Substitutions in a minibinder against a bacterial SRPBCC domain-containing protein

The target is a bacterial SRPBCC domain-containing protein.

Target sequence: MSTEITREIFIEASPETVYPYLTEQDKASQWFGTITEMEGRPGGRFRVGAHEDLMVTGEFVETVPNRKVVFTWGGIEGLAGGESTVEITLRATDGGTHLTLRHYDLPNEKAAENFGQGWVVHAFPLLKLVAEGGSTEERCFRRVPTPRNPSGNGQVA

Starting binder sequence: MDEDLEIALEVIYERSEEFVKKFVGKEIVSFKVVKEVIIKSDNSFYYMAEYEVEAKDGDKIVKVELDARAQLFKDKEGDYWIDYVIATREQ

Computed backbone of the complex, before any changes:
């Protein structure tokens, strides 16, 4: 079963400024996540994540300079070992870029809603910020401590 | 869920405070959370916030605007991890 989402954002920067943040490792890592590999051309691969169990990998399917990227997106968070496809298009408008993201081949509507929230709440605000001249100053990936259980832990038994 | 969120927020606030102190490198006069959005679903937490920090730089007060973002992940063993980012706007 295939599901699709579409999300949009306006970025106060030209498509020529935005596009490198989609295809160049150093720029993409400022908003996309911890990137250990990225070759932003058709057939190029990428890896995002700081933990082996939480790694997202994909492959660029199509790139049109300053206008469009298409890449696959695989890994965790509602994607049970399958792959989905992300298409990002950039349209020049007065004052900046209208960015449209389509994310399709998703396994179900819950996954679509979860990924859609991630794009809008997490990824897009960072992309907008850095493309408009900001900078990510620090990125940290760390384990969240487990709440203590009054009865102790499993090892005690 | 709410306990995991509270602990994740403590991590976020600790990292934000620690980073702000290091980045500003000056005496902090105020630290304000201007906007804070938390989105929860069955297995996902997303955090977005805007901070305004005022600090002394010699004889003047400078304003630093920061954006904090976080996403919560769950690994194969059921442990939660947080991907935390703090960023500055150009000005």
């Amino acid at each position: 079963m295939s599901t699709e989402i579409t999300r949009e954002i306006f970025i106060e920067a030209s498509p020529e400024t935005v596009y490198p943040y989609l295809t160049e490792q150093d720029k993409a890592s400022q908003w996309f996540g911890t990137i250990t590999e990225m070759e932003g051309r058709p057939g190029g691969r990428f890896r995002v994540g700081a933990h082996e169990d939480l790694m997202v990998t994909g492959e660029f399917v199509e790139t049109v300079p300053n206008r469009k990227v298409v890449f696959t997106w695989g890994g965790i968070e509602g994607l049970a070992g399958g792959e989905s496809t992300v298409e990002i298009t950039l349209r020049a408008t007065d004052g900046g870029t209208h960015l449209t993201l389509r994310h399709y081949d998703l396994p179900n509507e819950k996954a679509a809603e979860n990924f859609g929230q991630g794009w809008v709440v997490h990824a897009f605000p960072l992309l907008k910020l850095v493309a408009e001249g900001g900078s990510t100053e620090e990125r940290c990936f760390r384990r969240v401590p487990t709440p203590r259980n009054p009865s102790g832990n499993g090892q005690v038994a | 869920m709410d306990e995991d969120l509270e602990i994740a927020l403590e991590v976020i606030y600790e990292r934000s405070e620690e980073f702000v102190k290091k980045f500003v490198g000056k005496e902090i006069v105020s630290f304000k959370v201007v906007k804070e959005v938390i989105i929860k679903s069955d297995n996902s937490f997303y955090y977005m916030a805007e901070y305004e920090v005022e600090a002394k730089d010699g004889d003047k007060i400078v304003k630093v605007e920061l954006d904090a973002r976080a996403q919560l992940f769950k690994d194969k063993e059921g442990d939660y991890w947080i991907d935390y980012v703090i960023a500055t706007r150009e000005q």

All structures and effects described here come from computation, and none has been measured in an experiment.

The starting binder serves as the parent sequence until a variant improves on it. The first variant combines Tyr46Phe in strand 2 with Asp67Ala in strand 3. Tyr46 hydrogen-bonds to the backbone of target Asn114 and lies against Gln117, Gly118, Val121 and His122, while Asp67 touches target Leu129. Predicted affinity decreases. Phe46 keeps only target His122, and Ala67 has no lasting contact. Losing either the tyrosine hydroxyl or the aspartate's reach could be responsible.

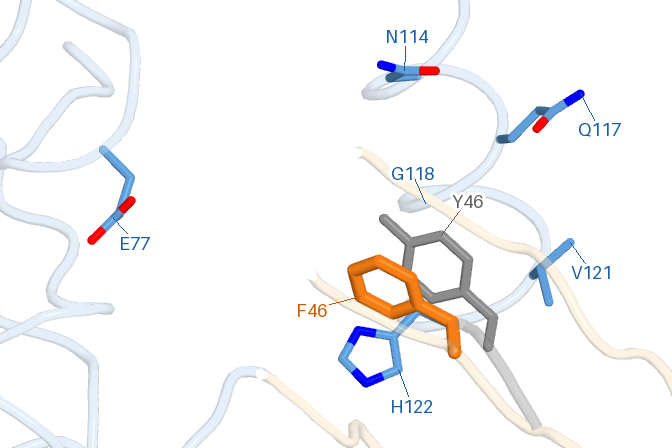
Tyr46Phe, with the old side chain in gray, the new one in orange, and target residues including Asn114, Val121 and His122 in blue. Here and below, any dashes link polar atoms that lie close in one sampled model; the text goes by what most predictions agree on, which may be fewer bonds.

Arg89Gly removes a side chain in the binder's C-terminal loop that rests on target Leu129. The modelled interaction gets weaker. Gly89 only grazes target Gly134. The hydrocarbon stem of arginine probably provides useful cover for the leucine, and glycine may also loosen the backbone.

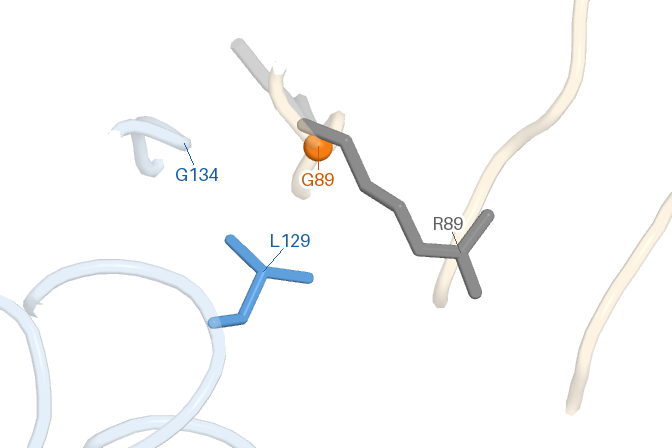
Arg89Gly with target Leu129 and Gly134.

In helix 1, Ile7Leu changes a residue that touches target Val144, Pro145 and Pro147. Predicted affinity rises, and this variant becomes the parent sequence. Leu7 retains only Pro147. Elsewhere, binder Arg69 gains a hydrogen bond to the backbone of target Val121, while binder Asp42 and Tyr46 lose their polar links to target Lys110 and Asn114, respectively. These contacts do not readily explain the gain.

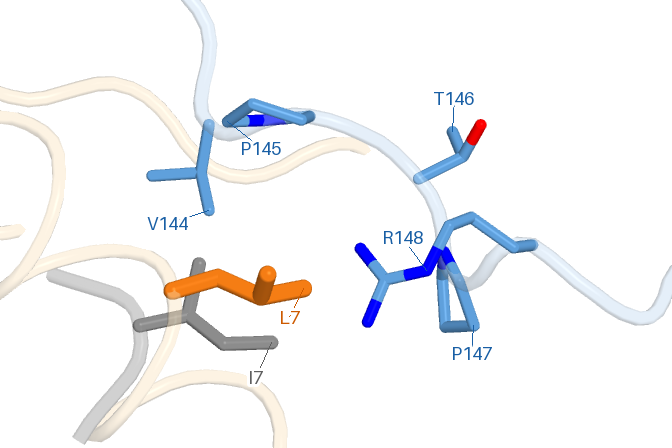
Ile7Leu beside the target segment from Val144 to Arg148.

The next variant carries Phe23Tyr, Phe73Met and Val85Lys. Phe23 in helix 1 touches target Glu137, Phe73 in strand 3 meets target Leu54 and Phe141, and Val85 in strand 4 sits against target Leu126, Thr136 and Arg139. Predicted affinity falls sharply. The binder can no longer be placed reliably, so its new contacts are unknown. A lysine confined near a leucine and a positively charged arginine is a plausible cause, although the other substitutions may contribute.

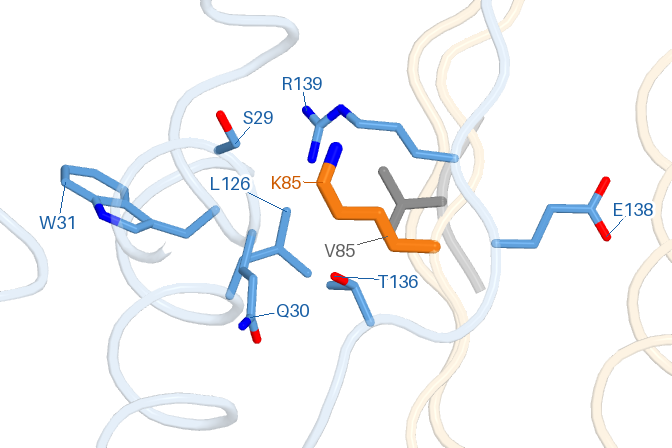
Val85Lys, overlaid on the parent's pose, near target Leu126, Thr136 and Arg139.

Asp79Glu lengthens an acidic side chain in strand 4 that lies against target Arg143. This variant is expected to be a weaker binder. Glu79 still touches that arginine, and binder Asp42 regains its salt bridge to target Lys110, so the contacts reveal no clear cause. The longer, more flexible side chain may cost more to hold in place.

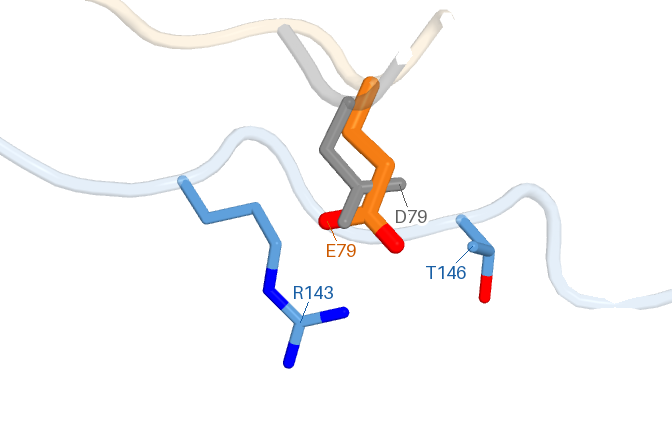
Asp79Glu with target Arg143 and Thr146.

Val85Ile adds a carbon to the strand 4 side chain that meets target Leu126, Thr136 and Arg139. Predicted affinity falls. Ile85 has the same neighbours, but binder Tyr46 and Arg69 lose hydrogen bonds to the target backbone at Gly118 and Val121, respectively. In this parent, the extra bulk may nudge the binder's sheet out of position against the target helix.

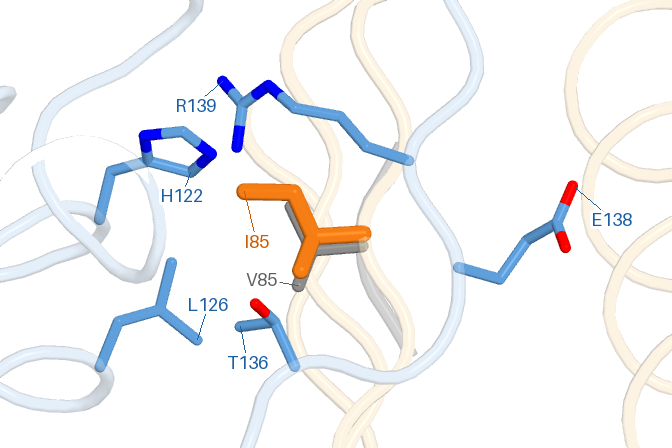
Val85Ile among target Leu126, Thr136 and Arg139.

Val11Ile in helix 1 is paired with Asp67Tyr in strand 3. Val11 touches target Pro145, and Asp67 touches target Leu129. The modelled interaction gets stronger, and both substitutions enter the parent sequence. The binder shifts its pose, bringing Ile11 against target Val144 and Pro147 and spreading Tyr67 over target Pro125, Leu126 and Leu129. Binder Glu18 also gains a salt bridge to target Arg142. Better coverage of nonpolar surface is a likely reason, but neither substitution can be credited separately.

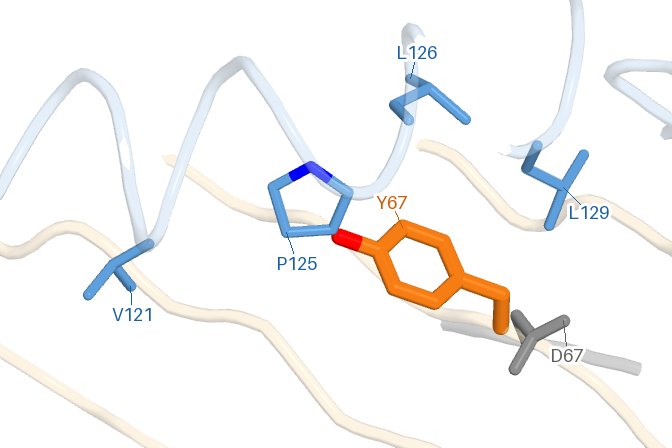
Asp67Tyr with target Val121, Pro125, Leu126 and Leu129.

Val85Asp and Thr88Gln both alter strand 4. Val85 now touches target Thr136 and Arg139, while Thr88 pairs its backbone with target Ser135 and hydrogen-bonds to Glu137. There is a large decrease in predicted affinity, and no dependable model of the complex emerges. Aspartate is costly to bury and poorly suited to strands, which may outweigh any attraction to the nearby arginine. Replacing the strand-favouring threonine could add to the damage.

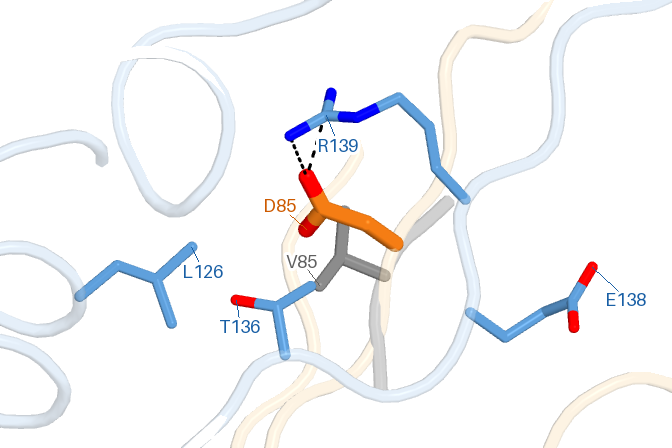
Val85Asp with target Leu126, Thr136, Glu138 and Arg139.

Arg69Phe places an aromatic ring in strand 3. Arg69 hydrogen-bonds to the backbones of target Trp31 and His122, leans on His122 and Leu126, and sits near the similarly charged target Arg139. Predicted affinity is essentially unchanged, and the parent sequence stays as it is. Phe69 covers target Pro125 and Leu126, but binder Tyr67 gives up those same residues. New packing and relief from charge repulsion may roughly offset the lost contacts.

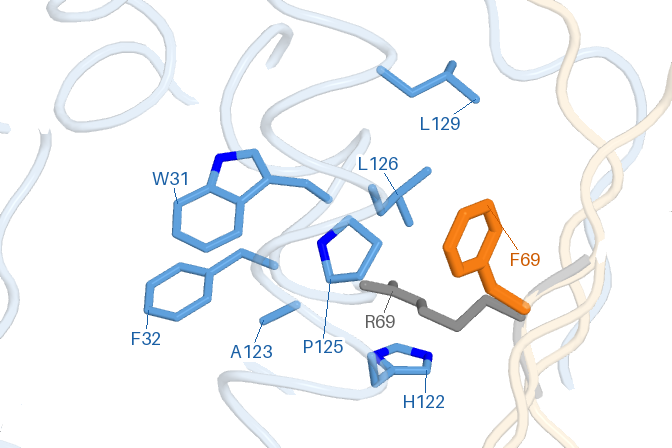
Arg69Phe near target Trp31, His122, Pro125 and Leu126.

Phe73Tyr adds a hydroxyl to the strand 3 ring that now rests on target His51, Asp53 and Leu54. The modelled interaction gets weaker. Tyr73 keeps these neighbours and forms a hydrogen bond to Asp53, while binder Leu7 and Ile11 lose touch with target Arg148 and Pro147, respectively. The new bond may not repay the cost of stripping water from its partners and disturbing packing elsewhere.

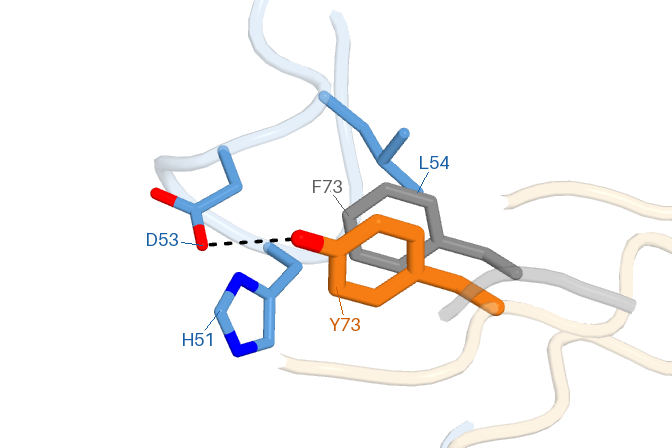
Phe73Tyr with target His51, Asp53 and Leu54.

Asp42Phe changes a binder loop residue that only brushes target Asn114 in the current parent. Predicted affinity increases, and the substitution is carried forward. Phe42 settles against target Glu77, Asn114 and Phe115. The large ring probably buries surface that the small, charged aspartate leaves exposed, including part of the target's own aromatic side chain.

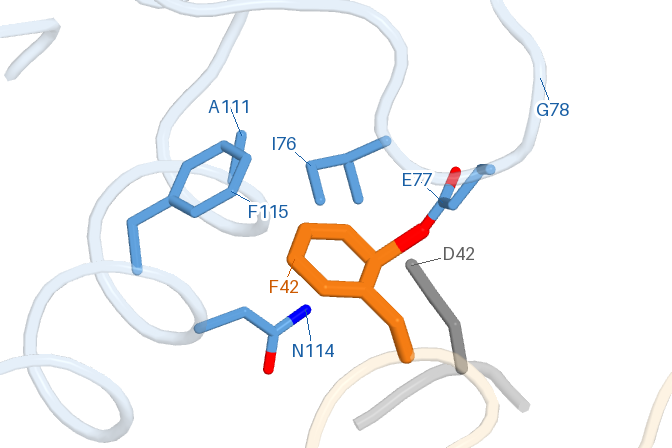
Asp42Phe near target Glu77, Asn114 and Phe115.

Asp79Ile replaces the strand 4 aspartate, which now forms a salt bridge with target Arg143. The result is expected to be a much weaker binder. Ile79 finds no stable partner, the pose shifts, and binder Leu7 and Ile11 lose target Pro147 and Val144, respectively. Together with the glutamate result, this suggests that both the charge and the short length of aspartate matter here.

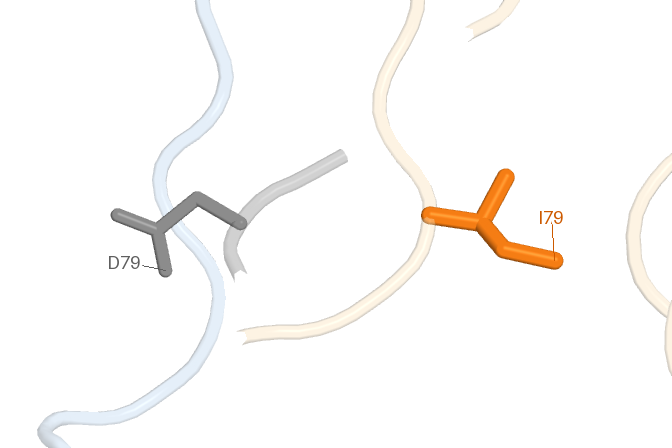
Asp79Ile, with the parent binder overlaid on the new pose and no target residue near enough to draw.

Phe23Met in helix 1 comes with Leu72Val in strand 3. Phe23 lies against target Glu137, and Leu72 makes only glancing contact with target Val144. Predicted affinity decreases. Met23 still reaches Glu137, but Val72 has no persistent contact, and binder Thr88 loses its hydrogen bond to that glutamate. Either smaller side chain might give the binder's sheet less support.

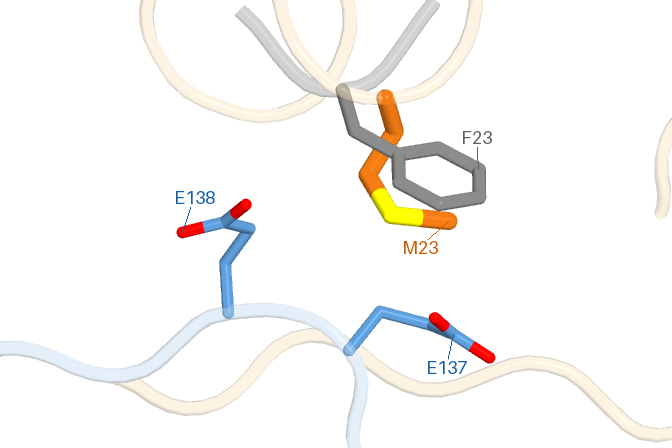
Phe23Met with target Glu137 and Glu138.

Another variant combines Glu6Lys and Phe19Ile in helix 1 with Thr88Pro in strand 4. Glu6 has no regular partner, Phe19 touches target Glu138 and Cys140, and Thr88 hydrogen-bonds to target Glu137 and the backbone of Ser135. Predicted affinity falls steeply. Lys6 makes no lasting contact, Ile19 keeps only Cys140, and Pro88 touches Glu137 without the former hydrogen bonds. Binder Tyr67 and Ala87 also lose target Leu129. Proline lacks a backbone amide hydrogen and probably disrupts strand pairing, though its effect is not isolated here.

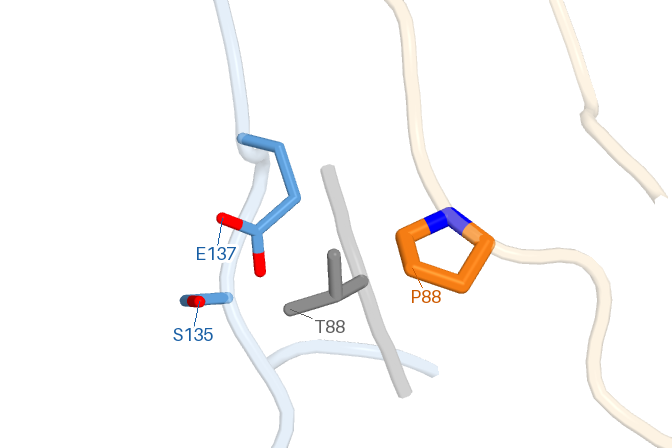
Thr88Pro with target Ser135 and Glu137.

Arg69Phe and Val85Ile are now combined with Glu90Lys in the C-terminal loop. In the parent, Arg69 contacts target Trp31, His122 and Leu126, Val85 meets target Thr136 and Arg139, and Glu90 touches target Gly133. Predicted affinity rises, and all three substitutions are kept. Phe69 lies on target His122, Pro125 and Leu126, while Ile85 and Lys90 keep their predecessors' neighbours. Binder Phe42 extends to target Lys110 and Ala111, although Tyr67 again loses Pro125 and Leu126. In earlier parents, Arg69Phe alone is neutral and Val85Ile alone is unfavourable. The gain may therefore reflect the combination, the changed background, or a lysine near an acidic stretch of the target, though Lys90 forms no salt bridge.

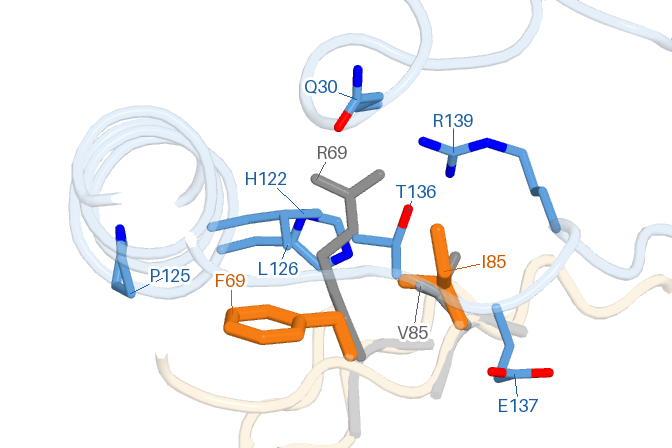
Arg69Phe and Val85Ile near target His122, Pro125, Leu126, Thr136 and Arg139.

This variant is the best overall, with a predicted affinity far above that of the starting binder and a confidently modelled interface. It carries Ile7Leu, Val11Ile, Asp42Phe, Asp67Tyr, Arg69Phe, Val85Ile and Glu90Lys.

Final binder sequence: MDEDLELALEIIYERSEEFVKKFVGKEIVSFKVVKEVIIKSFNSFYYMAEYEVEAKDGDKIVKVELYAFAQLFKDKEGDYWIDYIIATRKQ

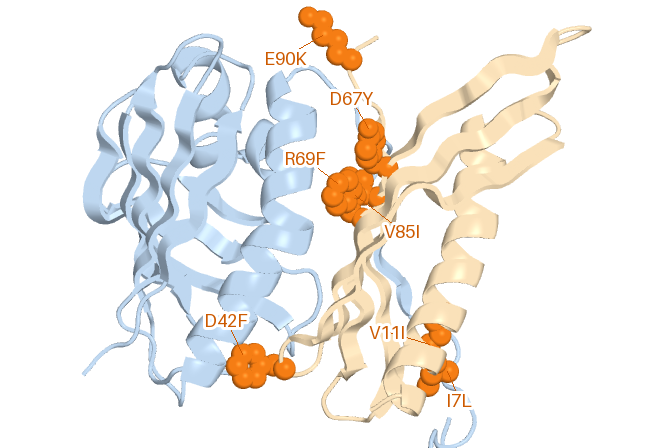
The final complex, with the target in pale blue, the binder in pale orange, and side chains that differ from the start as orange spheres.

The predictions favour a binder whose strand 4 pairs with the target backbone between Ser135 and Val144, through binder Tyr80, Ile82, Tyr84, Ile86 and Thr88. Along this strand, binder Asp79 and Asp83 meet target Arg143 and Arg139, respectively, and Trp81 lies against target His51 and Phe141. Of these three binder residues only Asp79 is varied, and the short acid is preferred. Binder position 85 suits a branched nonpolar side chain, with the choice of valine or isoleucine apparently depending on its surroundings.

Around that strand, the favoured designs cover nonpolar surface. Binder Leu7 and Ile11 rest on target Pro147 and Val144, binder Phe42 sits by target Phe115, and binder Tyr46, Tyr67 and Phe69 line the target's helical surface from Gly118 to Leu129. The predictions also favour keeping binder Phe73 and Arg89 and, less certainly, Phe19 and Phe23. They argue against lengthening or neutralising Asp79, adding a hydroxyl at position 73, or placing glycine at 89. Charge at position 85 and proline at 88 also look best avoided, although that evidence comes only from combined substitutions.